Student: How does an antibody grip a helical surface where acids and lysines sit among leucines and valines? It has to cover the greasy side chains without stranding the charges. The target here is a Roadblock/LAMTOR2 domain-containing protein from Methylovulum.

Target: MYSILEDLNNACSNIEASALISTDGMVIASVLPKGMNEDTFGAVSAALNSVGIQSIRDLADGVLEQIMVKSSRNYILMTQAGEESVLTVIMKSHTELEHVISNVKNAVEKMLLVA

Starting antibody Fv: VH: QVQLVQSGAEVKKPGASVKVSCKASGYTYTSNIIHWVRQAPGQGLEWMGYIYVDYSKSKYNEKFKGKATMTSDTSASTAYMELSSLRSDDTAVYYCARESPSHIFSLGYWGQGTTVTVSS VL: DIVMTQSPSTLSASVGDRVTITCKASQSISIALAWYQQKPGKAPKLLISDTSKLQSGVPSRFSGSGSGTEFTLTISSLQPDDFATYFCQQTYELPLTFGQGTKLEIK

Folding the sequences together gives this model.
Amino acid sequence: MYSILEDLNNACSNIEASALISTDGMVIASVLPKGMNEDTFGAVSAALNSVGIQSIRDLADGVLEQIMVKSSRNYILMTQAGEESVLTVIMKSHTELEHVISNVKNAVEKMLLVA
Amino acid sequence: QVQLVQSGAEVKKPGASVKVSCKASGYTYTSNIIHWVRQAPGQGLEWMGYIYVDYSKSKYNEKFKGKATMTSDTSASTAYMELSSLRSDDTAVYYCARESPSHIFSLGYWGQGTTVTVSS
Amino acid sequence: DIVMTQSPSTLSASVGDRVTITCKASQSISIALAWYQQKPGKAPKLLISDTSKLQSGVPSRFSGSGSGTEFTLTISSLQPDDFATYFCQQTYELPLTFGQGTKLEIK
């Protein structure tokens, strides 16, 4: 898991932080900058994931695949990694978003193999 | 630097099996994943699958399930691919490859290839 | 499986020419496309990943563009070393699939 996150961050210089998080908020693996709180990362990811699942199911009768949160200076991408995990990525900006999405999709594929 | 050295050429009769090796060397921060790609004479490239060496877990292209078996020896930094029940249309060059650190599933490092010839 | 179709199958050109090779995907693959060069008897060499990201050590005369289902590789001024076979590859989903190749020959 950790090496897959390292590969992802190396492929995408725009990624500031990444973590694989269980739906109950436990951080399974992470690559975080110094000073970023791992417990906060896990808790926020689980909360957003839960609301995302409920929103798509209840409002659109769908299955959640991704959550995107954009600010003026940041972008958070959360991607489903099987039924019980989410891969959360914090980006320095929204530039090269398609490149990040492509690599995140492939990283999730690897994570599912070794899960 | 990252280097992939494969075992030498093989000539086999139909019905035999062959085991191709791929020894990786060089320091890298990337996941220990080895892809296998074949190229039949005059043909294009076909992805056969990959093995996550450290976990001995493999993902196969469905076309090659039952034909190919991927294994690894983590202590030797070596991946293996065994082809069973060889037929003449298994004649090809078989490559191992590692991903580029810049992009997942883009194959940036390649072995020299192993020619497997199946003839009666 | 995602089918990758290249055109042309063979391309004849002279040193100094601008050449373009096209790769079409049977479904949208976003920007998840790589280009490889292969010379006779040698392993493929990765040139470009994610449509347009040039690999280290690859000359700047190589460029890539496209998205969705249609992609191009362009060589702006053909050099003698560029006569080879070129393959596209989608990196969007497993199984990974390659185009059938484009042979670039000297005119």

Tutor: We can compare each mutant with the reference, meaning the best design so far. All the structures and binding effects come from a prediction model, not from laboratory measurement. Numbering runs sequentially along each chain, and I mark antibody residues as heavy or light.

Student: What does S to A at heavy position 58 do?

Tutor: Predicted binding is essentially unchanged, so the start remains the reference. Either residue at this CDR-H2 position only grazes target L113, suggesting that the hydroxyl contributes little.

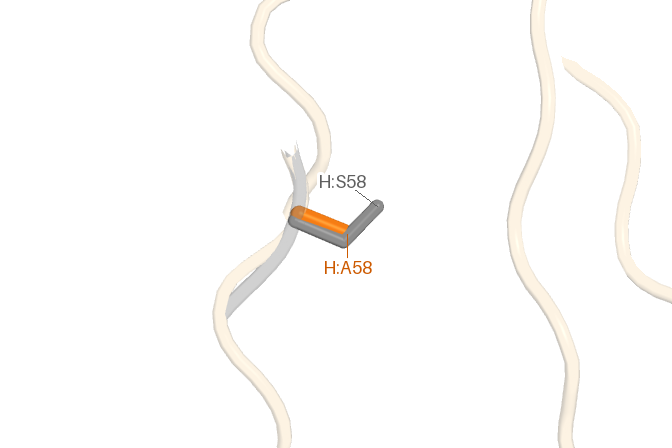
Heavy S to A at position 58, old side chain gray and new orange; target residues, blue in close-ups, are too distant to appear here. The close-ups each come from a single predicted structure, whose polar contacts are dashed; only those that persist from model to model count as bonds in the text.

Student: And F to Y at heavy position 105?

Tutor: That reduces predicted binding. The CDR-H3 phenylalanine rests against target N106, E109 and K110. An added hydroxyl may be hard to accommodate there, but the mutant has no reliable pose to confirm it.

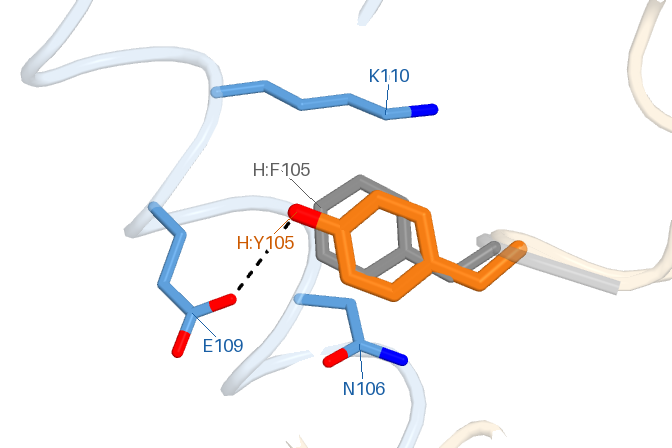
Heavy F to Y at position 105, with target N106, E109 and K110.

Student: What about S to I at heavy position 102 with H to F at heavy position 103?

Tutor: Predicted binding falls sharply. Both original CDR-H3 residues lightly brush target A11, H99 and N103, and the mutant cannot be placed with confidence. Two bulky hydrophobic groups may suit this partly polar patch poorly.

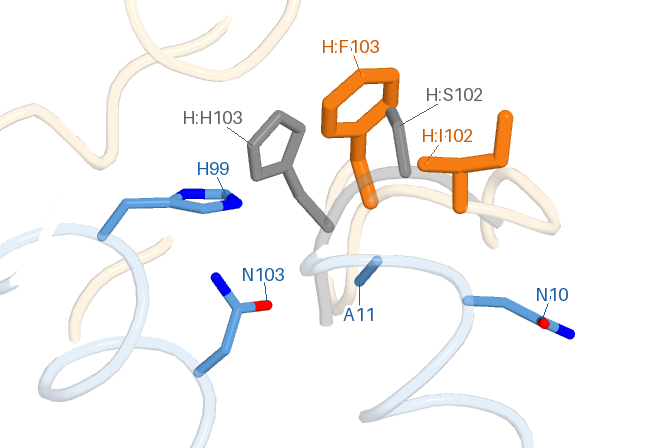
Heavy S to I at position 102 and H to F at position 103, with target N10, A11, H99 and N103.

Student: Suppose we combine F to N at heavy position 105 with D to N at light position 50?

Tutor: Predicted binding is reduced, and the pose is uncertain. The heavy edit removes the ring lying against target N106, E109 and K110, while the light edit neutralizes a CDR-L2 acid that hydrogen-bonds to target H99. Either could be responsible.

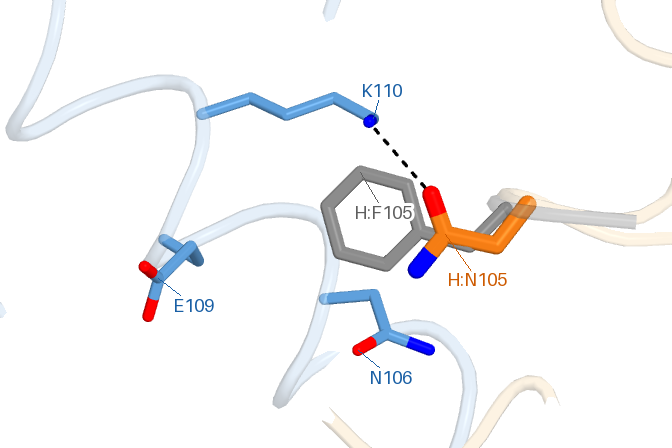
Heavy F to N at position 105, with target N106, E109 and K110.

Student: How do K to A at light position 53 and L to Y at light position 94 fare?

Tutor: Together they greatly reduce predicted binding. Light K53 forms a salt bridge with target E96 and leans on H99, while light L94, in CDR-L3, meets target E109. Alanine cannot supply that charge and tyrosine may crowd its neighbors, though no dependable pose emerges.

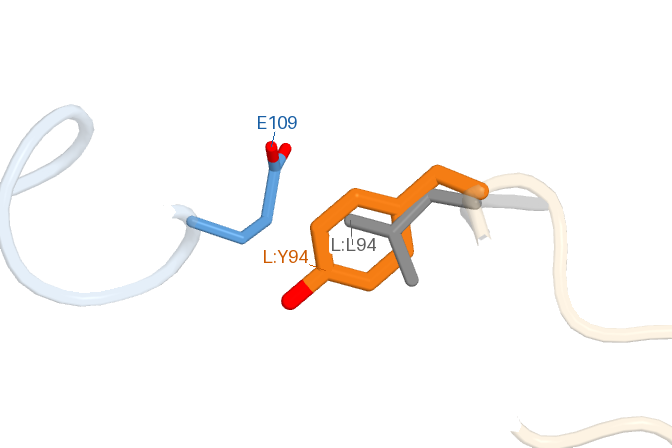
Light L to Y at position 94, laid onto the reference pose beside target E109.

Student: What happens with H to S at heavy position 103?

Tutor: Predicted binding is greatly improved, and this mutant becomes the reference. Serine still skims target A11 and N103 but no longer H99. Light K53 trades its salt bridge with target E96 for a hydrogen bond to the A11 backbone, and heavy I104 loses its backbone bond to target N106. A smaller residue may let the loop settle, but the contacts do not explain so large a gain.

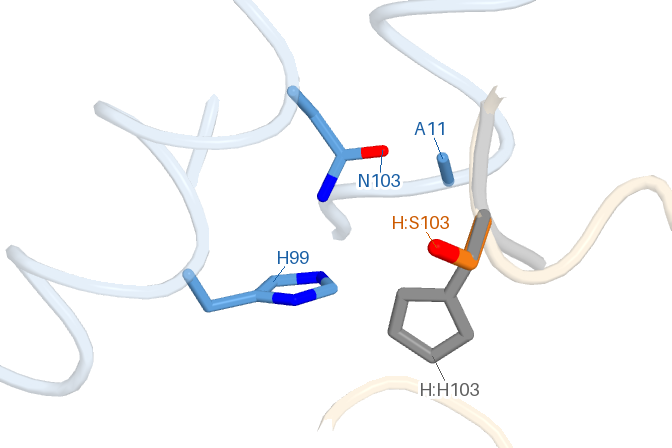
Heavy H to S at position 103, with target A11, H99 and N103.

Student: On that background, what does S to A at heavy position 58 do?

Tutor: Again predicted binding is about the same, and the reference stays. Alanine grazes target L113 as serine does. Nearby, heavy Y52 replaces heavy K57 against L113 and loses its hydrogen bond to target S3.

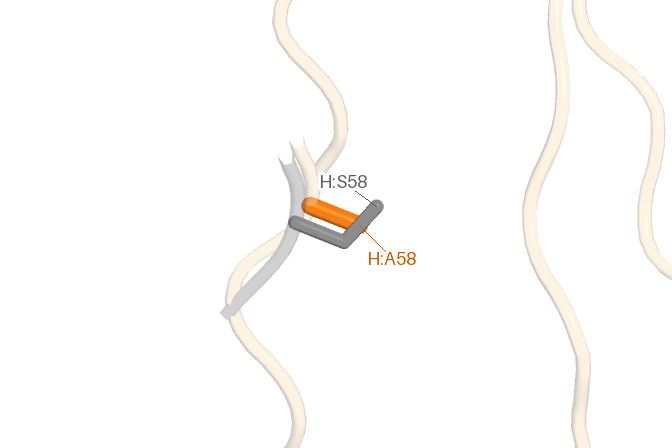
Heavy S to A at position 58, with no target residue near enough to draw.

Student: And Y to E at heavy position 55 with T to S at light position 91?

Tutor: Predicted binding improves, and both edits carry forward. Glutamate lies against target V114 as tyrosine does, and light position 91 keeps its backbone hydrogen bond to target N106. The heavy Y29 backbone gains a bond to target N10, heavy E99 comes near the like-charged target D7, and heavy Y52 and K57 shift as in the previous mutant. Neither edit can be credited alone.

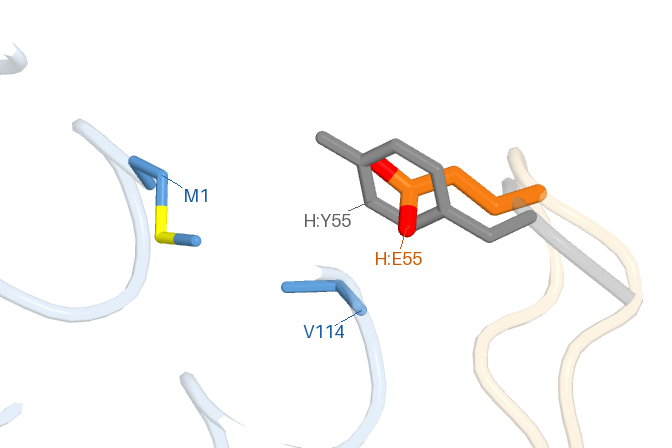
Heavy Y to E at position 55, with target M1 and V114.

Student: What about S to H at heavy position 31 with S to L at heavy position 58?

Tutor: There is a large reduction in predicted binding. Heavy S31, in CDR-H1, hydrogen-bonds to target S3 and D7. Histidine still reaches S3 but loses D7, and the heavy Y29 bond to target N10 also goes. Leucine only brushes target L113, so the disturbed polar network seems the likelier cause.

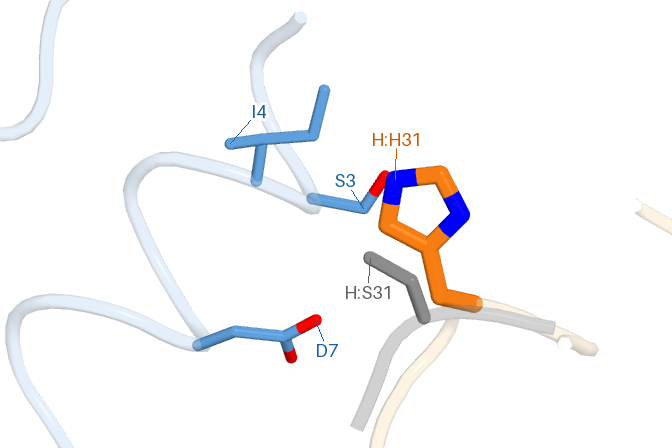
Heavy S to H at position 31, with target S3, I4 and D7.

Student: How about S to G at heavy position 58 with D to A at light position 50?

Tutor: The pair reduces predicted binding. Light D50 hydrogen-bonds to target H99 and N103, which an alanine side chain cannot do, and light K53 swings from target A11 back to E96. Glycine stays marginal to target L113, although it could loosen its loop.

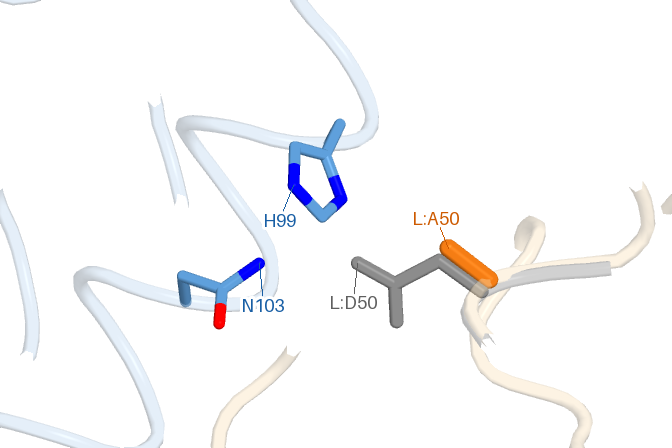
Light D to A at position 50, with target H99 and N103.

Student: What does I to F at heavy position 33 do?

Tutor: It improves predicted binding, giving a new reference. Isoleucine at this CDR-H1 position touches target K110, whereas phenylalanine reaches both K110 and I4, plausibly covering more nonpolar surface. Heavy S31 also exchanges its hydrogen bonds to target S3 for one to K110.

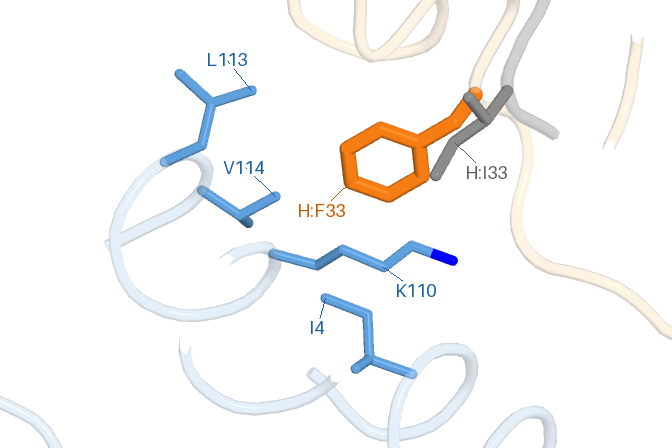
Heavy I to F at position 33, with target I4, K110, L113 and V114.

Student: And S to R at heavy position 31 with F to H at heavy position 33?

Tutor: Predicted binding is much reduced. Arginine forms salt bridges with target E6 and D7, but serine's hydrogen bonds to D7 and K110 disappear. Histidine keeps target K110 and loses I4, while heavy K59 loses its salt bridge to target E109. The new charge pairs apparently cannot make up for the lost fit.

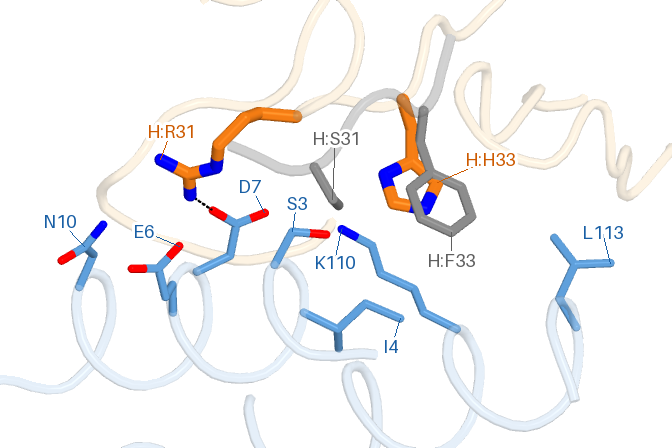
Heavy S to R at position 31 and F to H at position 33, with target residues including I4, E6, D7 and K110.

Student: What follows from E to Y at heavy position 99?

Tutor: Predicted binding drops steeply, leaving no trustworthy pose. This CDR-H3 glutamate sits near target D7 but also forms a salt bridge with K110. That attraction probably outweighs the repulsion, and tyrosine may also be too large.

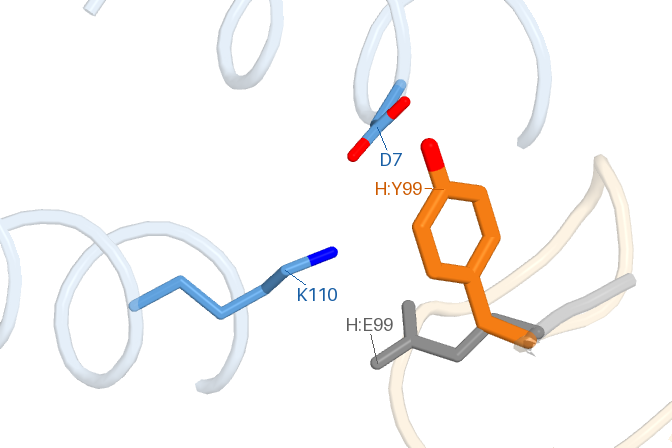
Heavy E to Y at position 99, laid onto the reference pose with target D7 and K110.

Student: Suppose we pair P to Y at heavy position 101 with A to N at light position 32?

Tutor: Predicted binding is reduced. Tyrosine touches and hydrogen-bonds to target N10, and asparagine turns a faint contact with target S102 into a hydrogen bond. However, the backbone bond between heavy P101 and target A11 is lost, as is heavy I104's contact with target D7. Proline's rigidity may help shape CDR-H3, though the pair does not isolate it.

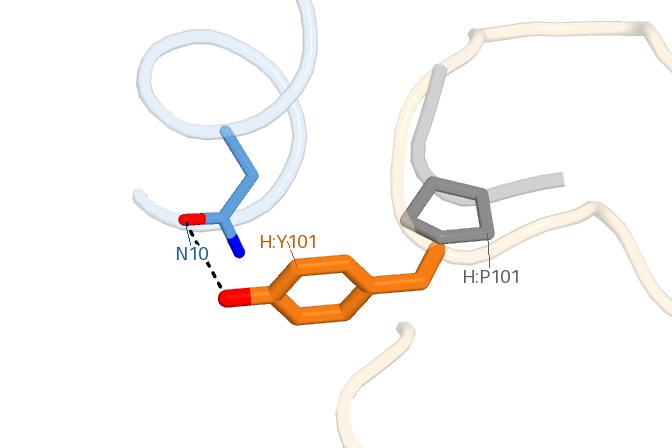
Heavy P to Y at position 101, with target N10.

Student: What about S to H at light position 30?

Tutor: Predicted binding is practically unchanged, so the reference stands. Serine hardly reaches target E98, while histidine rests against it and makes a hydrogen bond. This CDR-L1 contact may only repay the cost of displacing water.

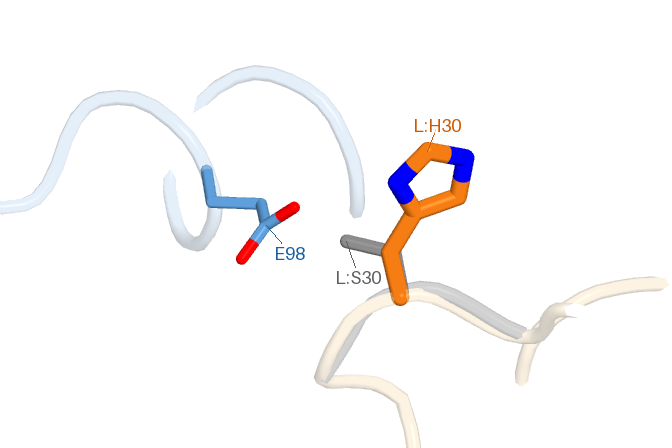
Light S to H at position 30, with target E98.

Student: And Y to G at heavy position 50 with Y to E at light position 92?

Tutor: They strongly reduce predicted binding. Heavy Y50 covers target K110 and L113, whereas glycine makes no lasting contact, and heavy F33 shifts from target I4 and K110 to L113. Light E92 gains a salt bridge with target K105 in place of tyrosine's packing and backbone bond. Losing either ring could matter.

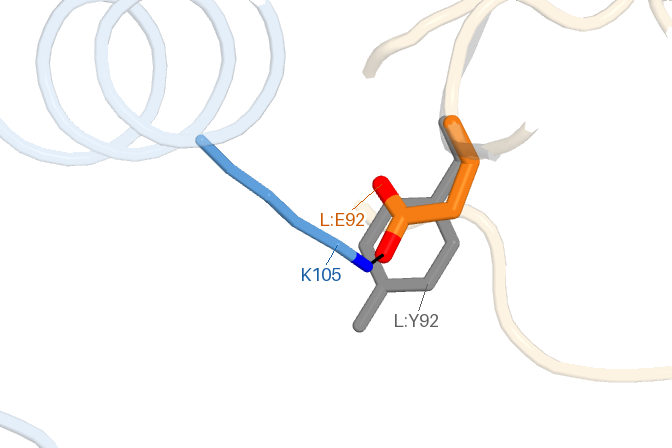
Light Y to E at position 92, with target K105.

Student: Which design is best overall?

Tutor: The one carrying I to F at heavy position 33, Y to E at heavy position 55, H to S at heavy position 103 and T to S at light position 91. Its predicted binding is greatly improved over the start, and its interface is modelled with confidence.

Its sequence: VH: QVQLVQSGAEVKKPGASVKVSCKASGYTYTSNFIHWVRQAPGQGLEWMGYIYVDESKSKYNEKFKGKATMTSDTSASTAYMELSSLRSDDTAVYYCARESPSSIFSLGYWGQGTTVTVSS VL: DIVMTQSPSTLSASVGDRVTITCKASQSISIALAWYQQKPGKAPKLLISDTSKLQSGVPSRFSGSGSGTEFTLTISSLQPDDFATYFCQQSYELPLTFGQGTKLEIK

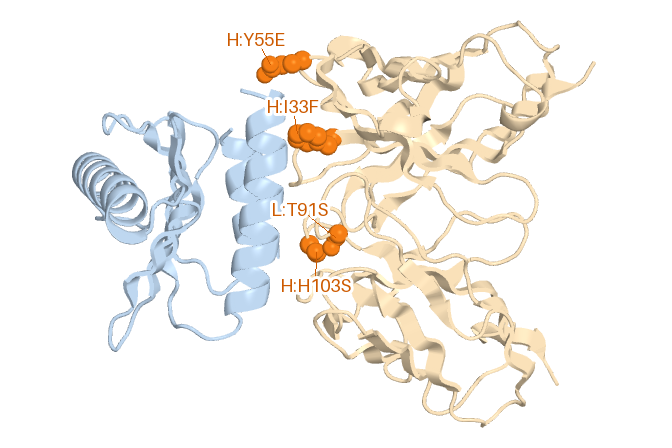
The final complex, target pale blue and binder pale orange, with side chains that differ from the start as orange spheres.

Student: So what does this target want from a binder?

Tutor: The predictions favor surrounding target K110 with aromatic and aliphatic side chains, heavy F33, Y50, I104 and F105, while heavy E99 pairs with its charge. Around that core they favor compact polar partners, heavy S31 for target D7 and light D50 for target N103, plus proline at heavy position 101 and a small serine at heavy position 103. Light K53, Y92 and L94 extend the contact to target A11, K105 and E109, although much of this evidence comes from paired edits.

Alanine is tolerated at heavy position 58, and histidine at light position 30. The predictions argue against bulk at heavy positions 31 and 103, against replacing heavy E99 or F105, and against giving up close packing for a new salt bridge.